Designing a minibinder against a Clonostachys 3CxxC-type domain

The chemical problem at this site was to complement a surface that mixed basic and acidic side chains with tyrosines and a methionine, spread over helix, strand and loop. The target was a 3CxxC-type domain-containing protein from Clonostachys, possibly just one domain of it. All structures and outcomes were computed by comparing predicted interfaces, and none was measured.

Target sequence: MPQNKKRTYPSWSMFPEHHASVSDELAISGLHFQFNEDDDEDSCSQDYDTNIMGRFRCRRGNCKTQGWSSKRIAITIRRYHPASYNVRVYHQRCKGCNGLSRPDLDVQSYVDRITYRLKKWNGIPVETPVYFGESNAPHEERLCEGCKTGHCTQSGGRVATFPDYW

Starting binder, 64 residues: MTDEEEDAAFYSRDLVREMREQGRTRFDADDLLAWLLADGDGADLAWVAEMARERPDRYGIEAR

Modelled complex:
């Protein structure tokens, strides 16, 4: 039977306590968003699924699995009119006892992904953590044969002119 | 930037931050891979280390 989030435990939560950090970062670029605690899919104007990092603690004191780290905590970033957003942060289950756990987030990974997305949706030039060569894309650098870069494929992207190419 | 290039950039930035918190200032793509593999769900991100290996200056890590 598939798990229904509304019939067992909450399978996601929001972290409005981190909005101040998101807001401070956005203000550097002149953006002002409010946090919307009302999770209404029907009024959402844009959304984006990505991942952040964090740690979980098993909620059962006697479980051998006391905690774990994750680099793939799923989140859904949602934008609402006129200028608000929220983020679903999905819970994970303990391998030892199958209980849901709300993560302790790596706050910087949360703030970085969210502010990047909101800026990008608003057409503001975004600062990436590292530089990419601009107009030269992709092609020559994808020498790994057949890695999805290929042709299809193309790694870093879906990309045509190819590494083991000519 | 593609979604994959964005993800790689975010993870390498996260690694740099974590390594600096531990007092390390020099690390390469093998260090990134080891960091990703430290968690079971990080194995699906091994491609991030490979992208960083191809362009270490773009990901803020040392060339091998």
């Amino acid at each position: 039977m598939p798990q229904n989030k509304k019939r067992t435990y909450p399978s996601w939560s929001m972290f409005p306590e981190h909005h101040a950090s998101v807001s401070d970062e956005l203000a550097i670029s002149g953006l002002h968003f409010q946090f919307n605690e009302d999770d209404d899919e029907d009024s959402c104007s844009q959304d984006y699924d990505t991942n952040i990092m964090g740690r979980f603690r098993c909620r059962r004191g006697n479980c051998k699995t006391q905690g774990w780290s994750s680099k793939r905590i799923a989140i859904t970033i949602r934008r609402y009119h006129p200028a608000s957003y929220n983020v679903r942060v999905y819970h994970q289950r303990c391998k030892g006892c199958n209980g849901l756990s709300r993560p302790d987030l790596d706050v910087q990974s949360y703030v970085d992904r969210i502010t990047y997305r909101l800026k990008k949706w608003n057409g503001i030039p975004v600062e990436t953590p590292v530089y990419f060569g601009e107009s030269n894309a992709p092609h020559e650098e994808r020498l790994c044969e057949g890695c999805k870069t290929g042709h299809c494929t193309q790694s870093g992207g879906r990309v045509a002119t190819f590494p083991d190419y000519w | 930037m593609t979604d994959e290039e964005e993800d790689a950039a975010f993870y390498s930035r996260d690694l740099v931050r974590e390594m600096r918190e531990q007092g390390r200032t020099r690390f390469d793509a093998d260090d990134l891979l080891a960091w990703l593999l430290a968690d079971g769900d990080g194995a699906d991100l091994a491609w991030v280390a490979e992208m960083a290996r191809e362009r270490p200056d773009r990901y803020g890590i040392e060339a091998r």

The binder began with its first helix against the target's Asp112, Arg113 and Tyr116, and its second and third helices against the target's Lys71 and Arg72. Each mutant was compared with the incumbent, the best design up to that point.

1. Histidine was put in place of the binder's Arg55, a loop residue that grazed the target's Pro138. In simulations, the mutant was predicted to bind less favorably than the incumbent. His55 rested on the target's Tyr131, but the binder shifted, and a salt bridge to the target's Arg113 passed from binder Asp14 to Asp7. The ring contact apparently did not pay for the rearrangement.

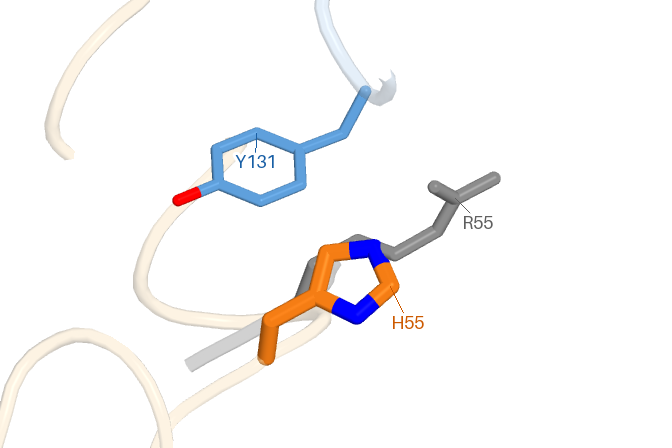
Histidine (orange) in place of Arg55 (gray, overlaid), with the target's Tyr131 (blue). In every panel, a dashed line is a polar contact in that particular model; the discussion ignores those that don't recur across predictions.

2. Glutamate went in place of the binder's Asp7, which lightly touched the target's Thr50 from the first helix. The change was predicted to improve binding, and this mutant became the incumbent. Glu7 hydrogen-bonded to Thr50, probably because its extra methylene gave the carboxylate enough reach in this pose.

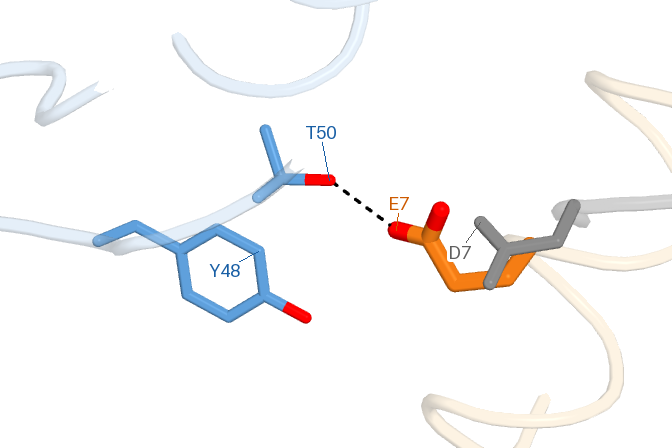
Glutamate in place of Asp7, with the target's Tyr48 and Thr50.

3. Leucine went in place of the binder's Ser12, a first-helix residue with no lasting target contact. This was expected to leave the binder less able to bind. Leu12 found no partner either, and neighboring Tyr11 lost its hydrogen bond to the backbone of the target's Lys71. The added bulk may have nudged the helix.

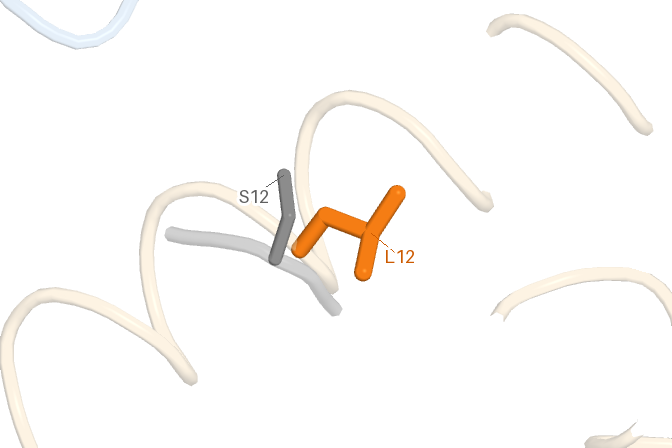
Leucine in place of Ser12, overlaid, with no target residue nearby.

4. Alanine went in place of the binder's Pro56, in a loop and without steady target contact. The modelled complex was far less favorable, and the binder could not be placed reliably. Proline restricts the backbone, so it may have held this loop in shape.

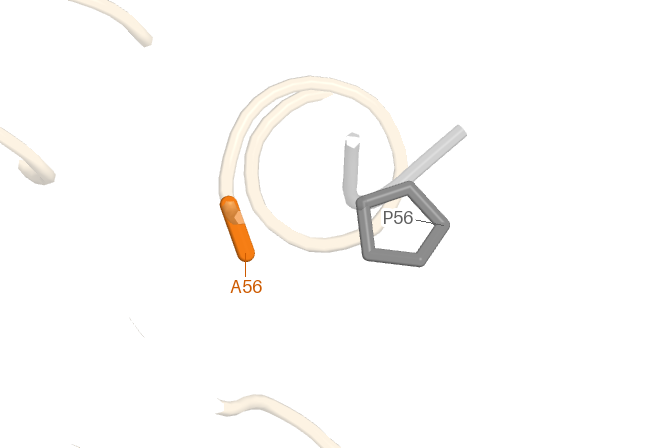
Alanine in place of Pro56, laid onto the earlier pose, with no target residue nearby.

5. Valine went in place of the binder's Glu5, which brushed the target's Tyr131 from the first helix. Predicted binding was much worse, with no trustworthy pose. So faint a contact hardly explained this, although β-branched valine suits helices poorly.

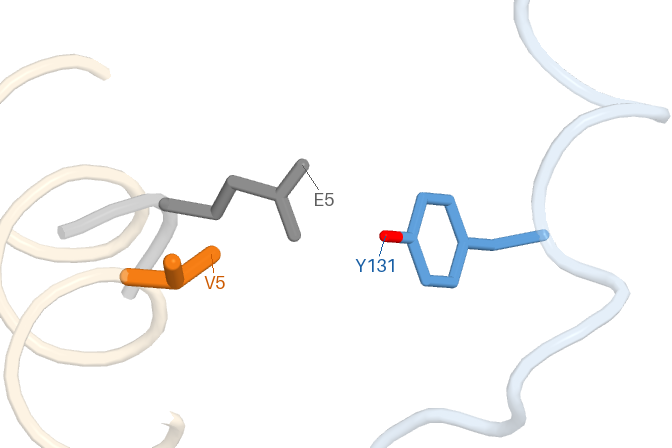
Valine in place of Glu5, laid onto the earlier pose, with the target's Tyr131.

6. Isoleucine went in place of the binder's terminal Met1, which just reached the target's Lys120. The mutant was expected to bind about as well as the incumbent, which stayed. Ile1 only skimmed the target's Tyr116 and Lys120, suggesting that this end contributed little.

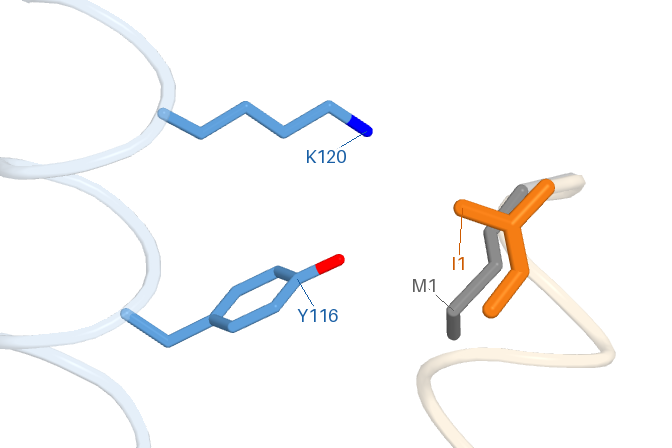
Isoleucine in place of Met1, overlaid, with the target's Tyr116 and Lys120.

7. Isoleucine went in place of the binder's Leu36, in the second helix and in slight contact with the target's Lys71. In simulations, predicted binding became far less favorable. Ile36 kept that contact, but the pose moved, and binder Tyr11 traded its hydrogen bond with the Lys71 backbone for one with the target's Asn51. Branching nearer the backbone may have disturbed helix packing.

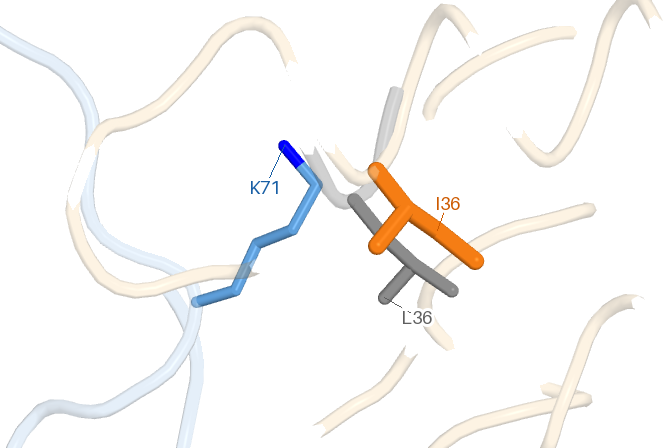
Isoleucine in place of Leu36, overlaid, with the target's Lys71.

8. Proline went in place of the binder's Glu18, which lay in the first helix near the like charge of the target's Asp106. The change was predicted to make binding much worse, and no dependable pose emerged. Proline lacks a backbone NH, and damage to the helix probably outweighed any relief of repulsion.

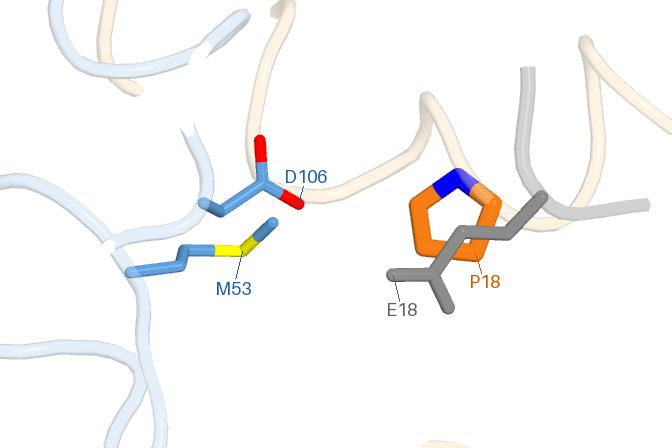
Proline in place of Glu18, laid onto the earlier pose, with the target's Met53 and Asp106.

9. Alanine went in place of the binder's Asp57, a loop residue with no regular target partner. The mutant was expected to be better able to bind and became the incumbent, retaining Glu7. Ala57 had no partner either, but binder Ala9 settled against the target's Pro129. Any benefit was presumably indirect.

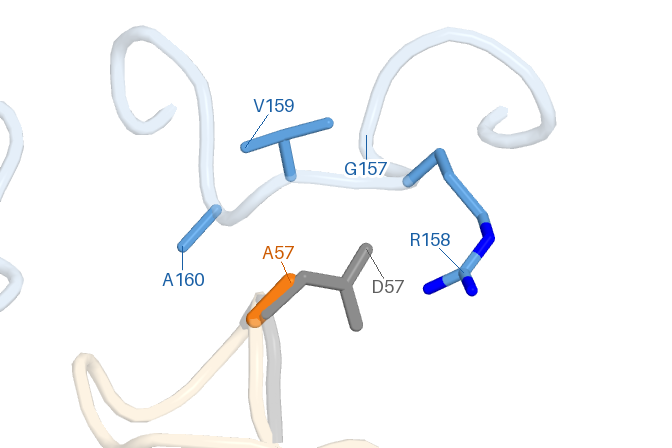
Alanine in place of Asp57, overlaid, with the target's Gly157, Arg158, Val159 and Ala160.

10. Alanine was again put in place of the binder's Pro56, still without steady contact but now beside Ala57. The modelled complex was far less favorable than the incumbent's, and its pose was uncertain. The neighboring change had apparently not removed the need for proline.

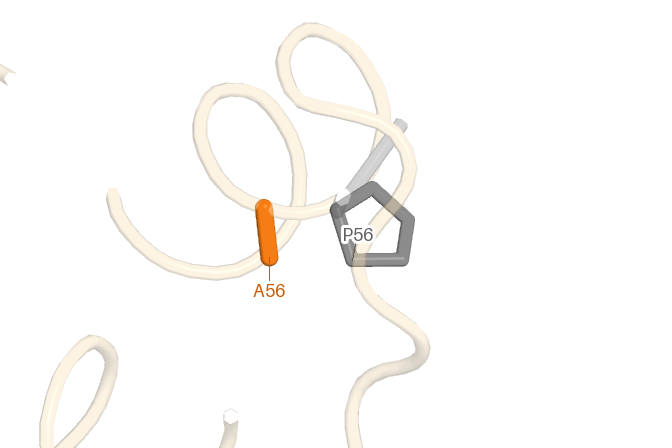
Alanine in place of Pro56, laid onto the earlier pose, with no target residue in range.

11. Leucine was retried in place of the binder's Ser12, which still had no stable target contact. Predicted binding worsened. Leu12 remained unengaged, and binder Tyr11 again lost its hydrogen bond to the target's Lys71 backbone, strengthening the suspicion that bulk here displaced the helix.

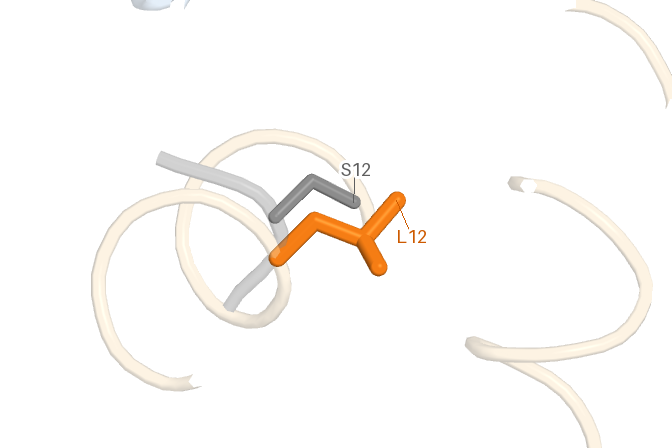
Leucine in place of Ser12, with no target residue in range.

12. Phenylalanine went in place of the binder's Tyr59, a loop residue lacking consistent target contact. This was expected to leave the binder less able to bind. Phe59 grazed the target's Val130, while binder Asp3 left the target's Tyr48. The missing hydroxyl may have supported the loop, though the contacts did not establish this.

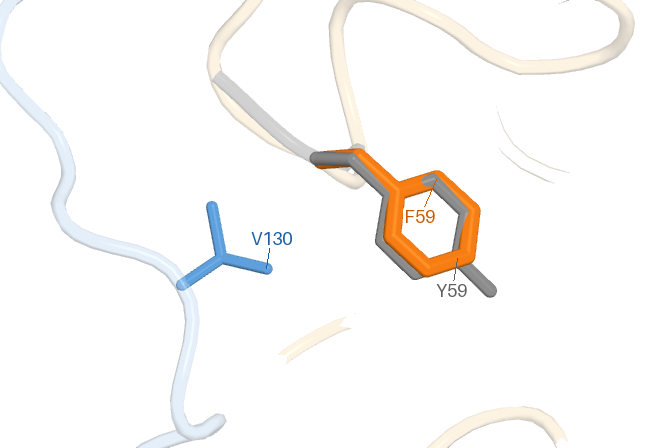
Phenylalanine in place of Tyr59, overlaid, with the target's Val130.

13. Methionine went in place of the binder's Asp14, in the first helix. The aspartate had lain against the target's Met53 and formed a salt bridge with its Arg113, but sat close to its Asp112. In simulations, the mutant was predicted to bind more favorably, and it became the incumbent, retaining Glu7 and Ala57. Met14 packed against the target's Met53, Ser109 and Asp112, binder Glu7 took over the bridge to Arg113, and binder Tyr11 gained contact with Met53. Better packing and less repulsion likely outweighed the loss of binder contacts with the target's Tyr48 and Pro129.

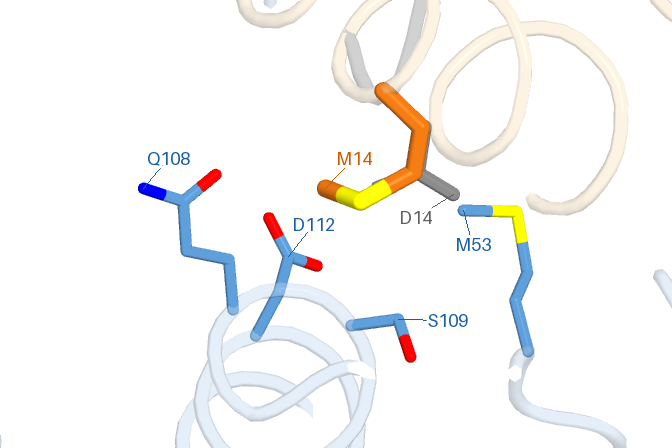
Methionine in place of Asp14, overlaid, with the target's Met53, Gln108, Ser109 and Asp112.

14. Alanine went in place of the binder's Pro56, still without a steady partner, now with Met14 present. The change was predicted to make binding far worse. Ala56 formed no lasting contact and the binder adopted a different pose, again suggesting a structural role for proline.

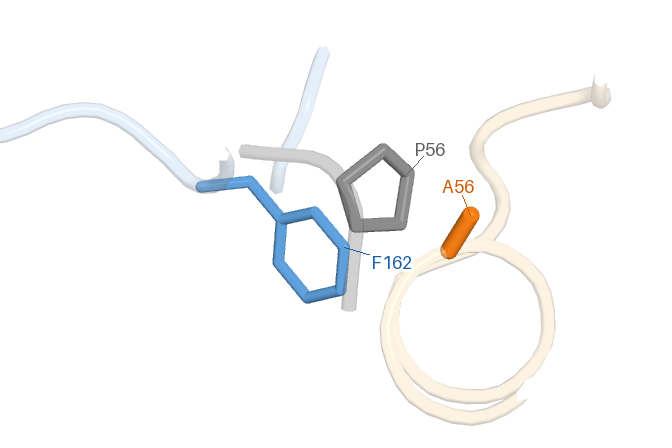
Alanine in place of Pro56, overlaid, with the target's Phe162.

15. Arginine went in place of the binder's Gly60, a loop residue with no persistent target contact. The mutant was expected to bind about equally well, so the incumbent stayed. Arg60 merely brushed the target's Pro129, and its charge seemingly found no use.

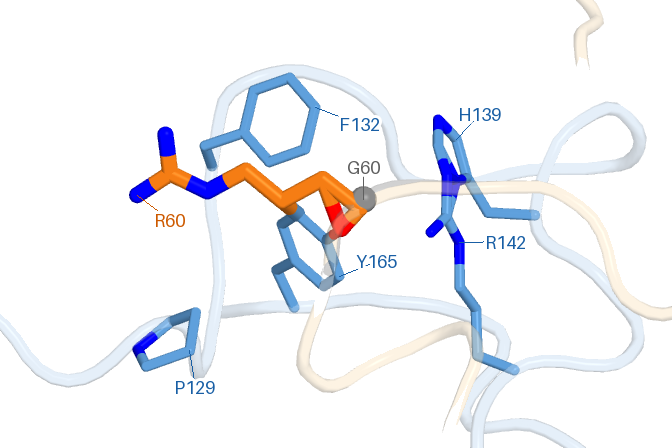
Arginine in place of Gly60, overlaid, with the target's Pro129, Phe132, His139, Arg142 and Tyr165.

16. Aspartate was restored in place of the binder's Glu7, by then paired with the target's Arg113. The modelled complex was about as favorable, and Glu7 was kept. Asp7 made the same salt bridge, while binder Asp3 regained the target's Tyr48 and binder Glu6 lost its hydrogen bond to the target's Tyr116. Extra length seemed unnecessary once the partner was Arg113 rather than Thr50.

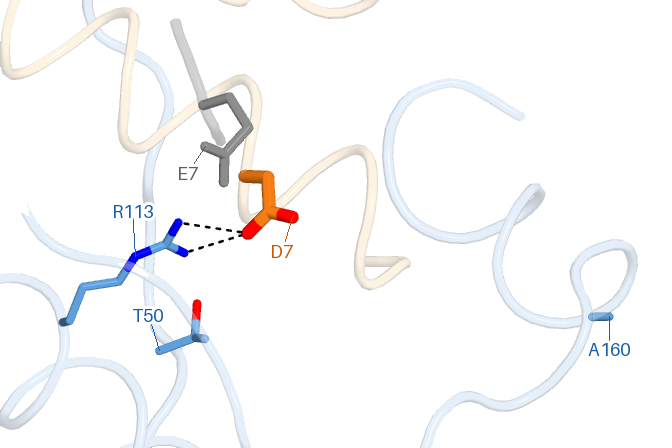
Aspartate in place of Glu7, with the target's Thr50, Arg113 and Ala160.

The best design overall was mutant 13, carrying Glu7, Met14 and Ala57. It was predicted to bind far better than the starting binder, with a confidently modelled interface.

Final binder: MTDEEEEAAFYSRMLVREMREQGRTRFDADDLLAWLLADGDGADLAWVAEMARERPARYGIEAR

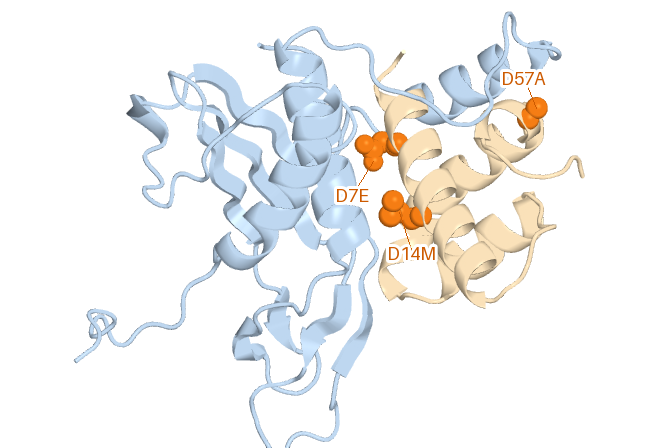
The final complex, with the target pale blue, the binder pale orange and the changed side chains as orange spheres.

The predictions favored acids facing the target's basic residues: binder Glu6 for Arg117 and Lys120, either acid at position 7 for Arg113, Asp39 for Lys71 and Asp44 for Arg72. The target's Asp112 was met by binder Arg13 and Arg17, and methionine was preferred to a like charge at position 14. Binder Tyr11, Met14 and Trp35 covered the target's Met53, while Phe10 lay along the target's helix and Leu36 and Leu45 packed against its Lys71 and Arg72. Binder Tyr11, Trp35 and Asp41 also hydrogen-bonded to the Lys71 backbone. Many of these positions were never varied, so their roles rested on modelled contacts alone.

Within the binder, the predictions also favored keeping Ser12, Arg55, Pro56 and Tyr59, with alanine at position 57. They argued against bulky leucine at position 12, β-branched residues at helical positions 5 and 36, and proline at position 18.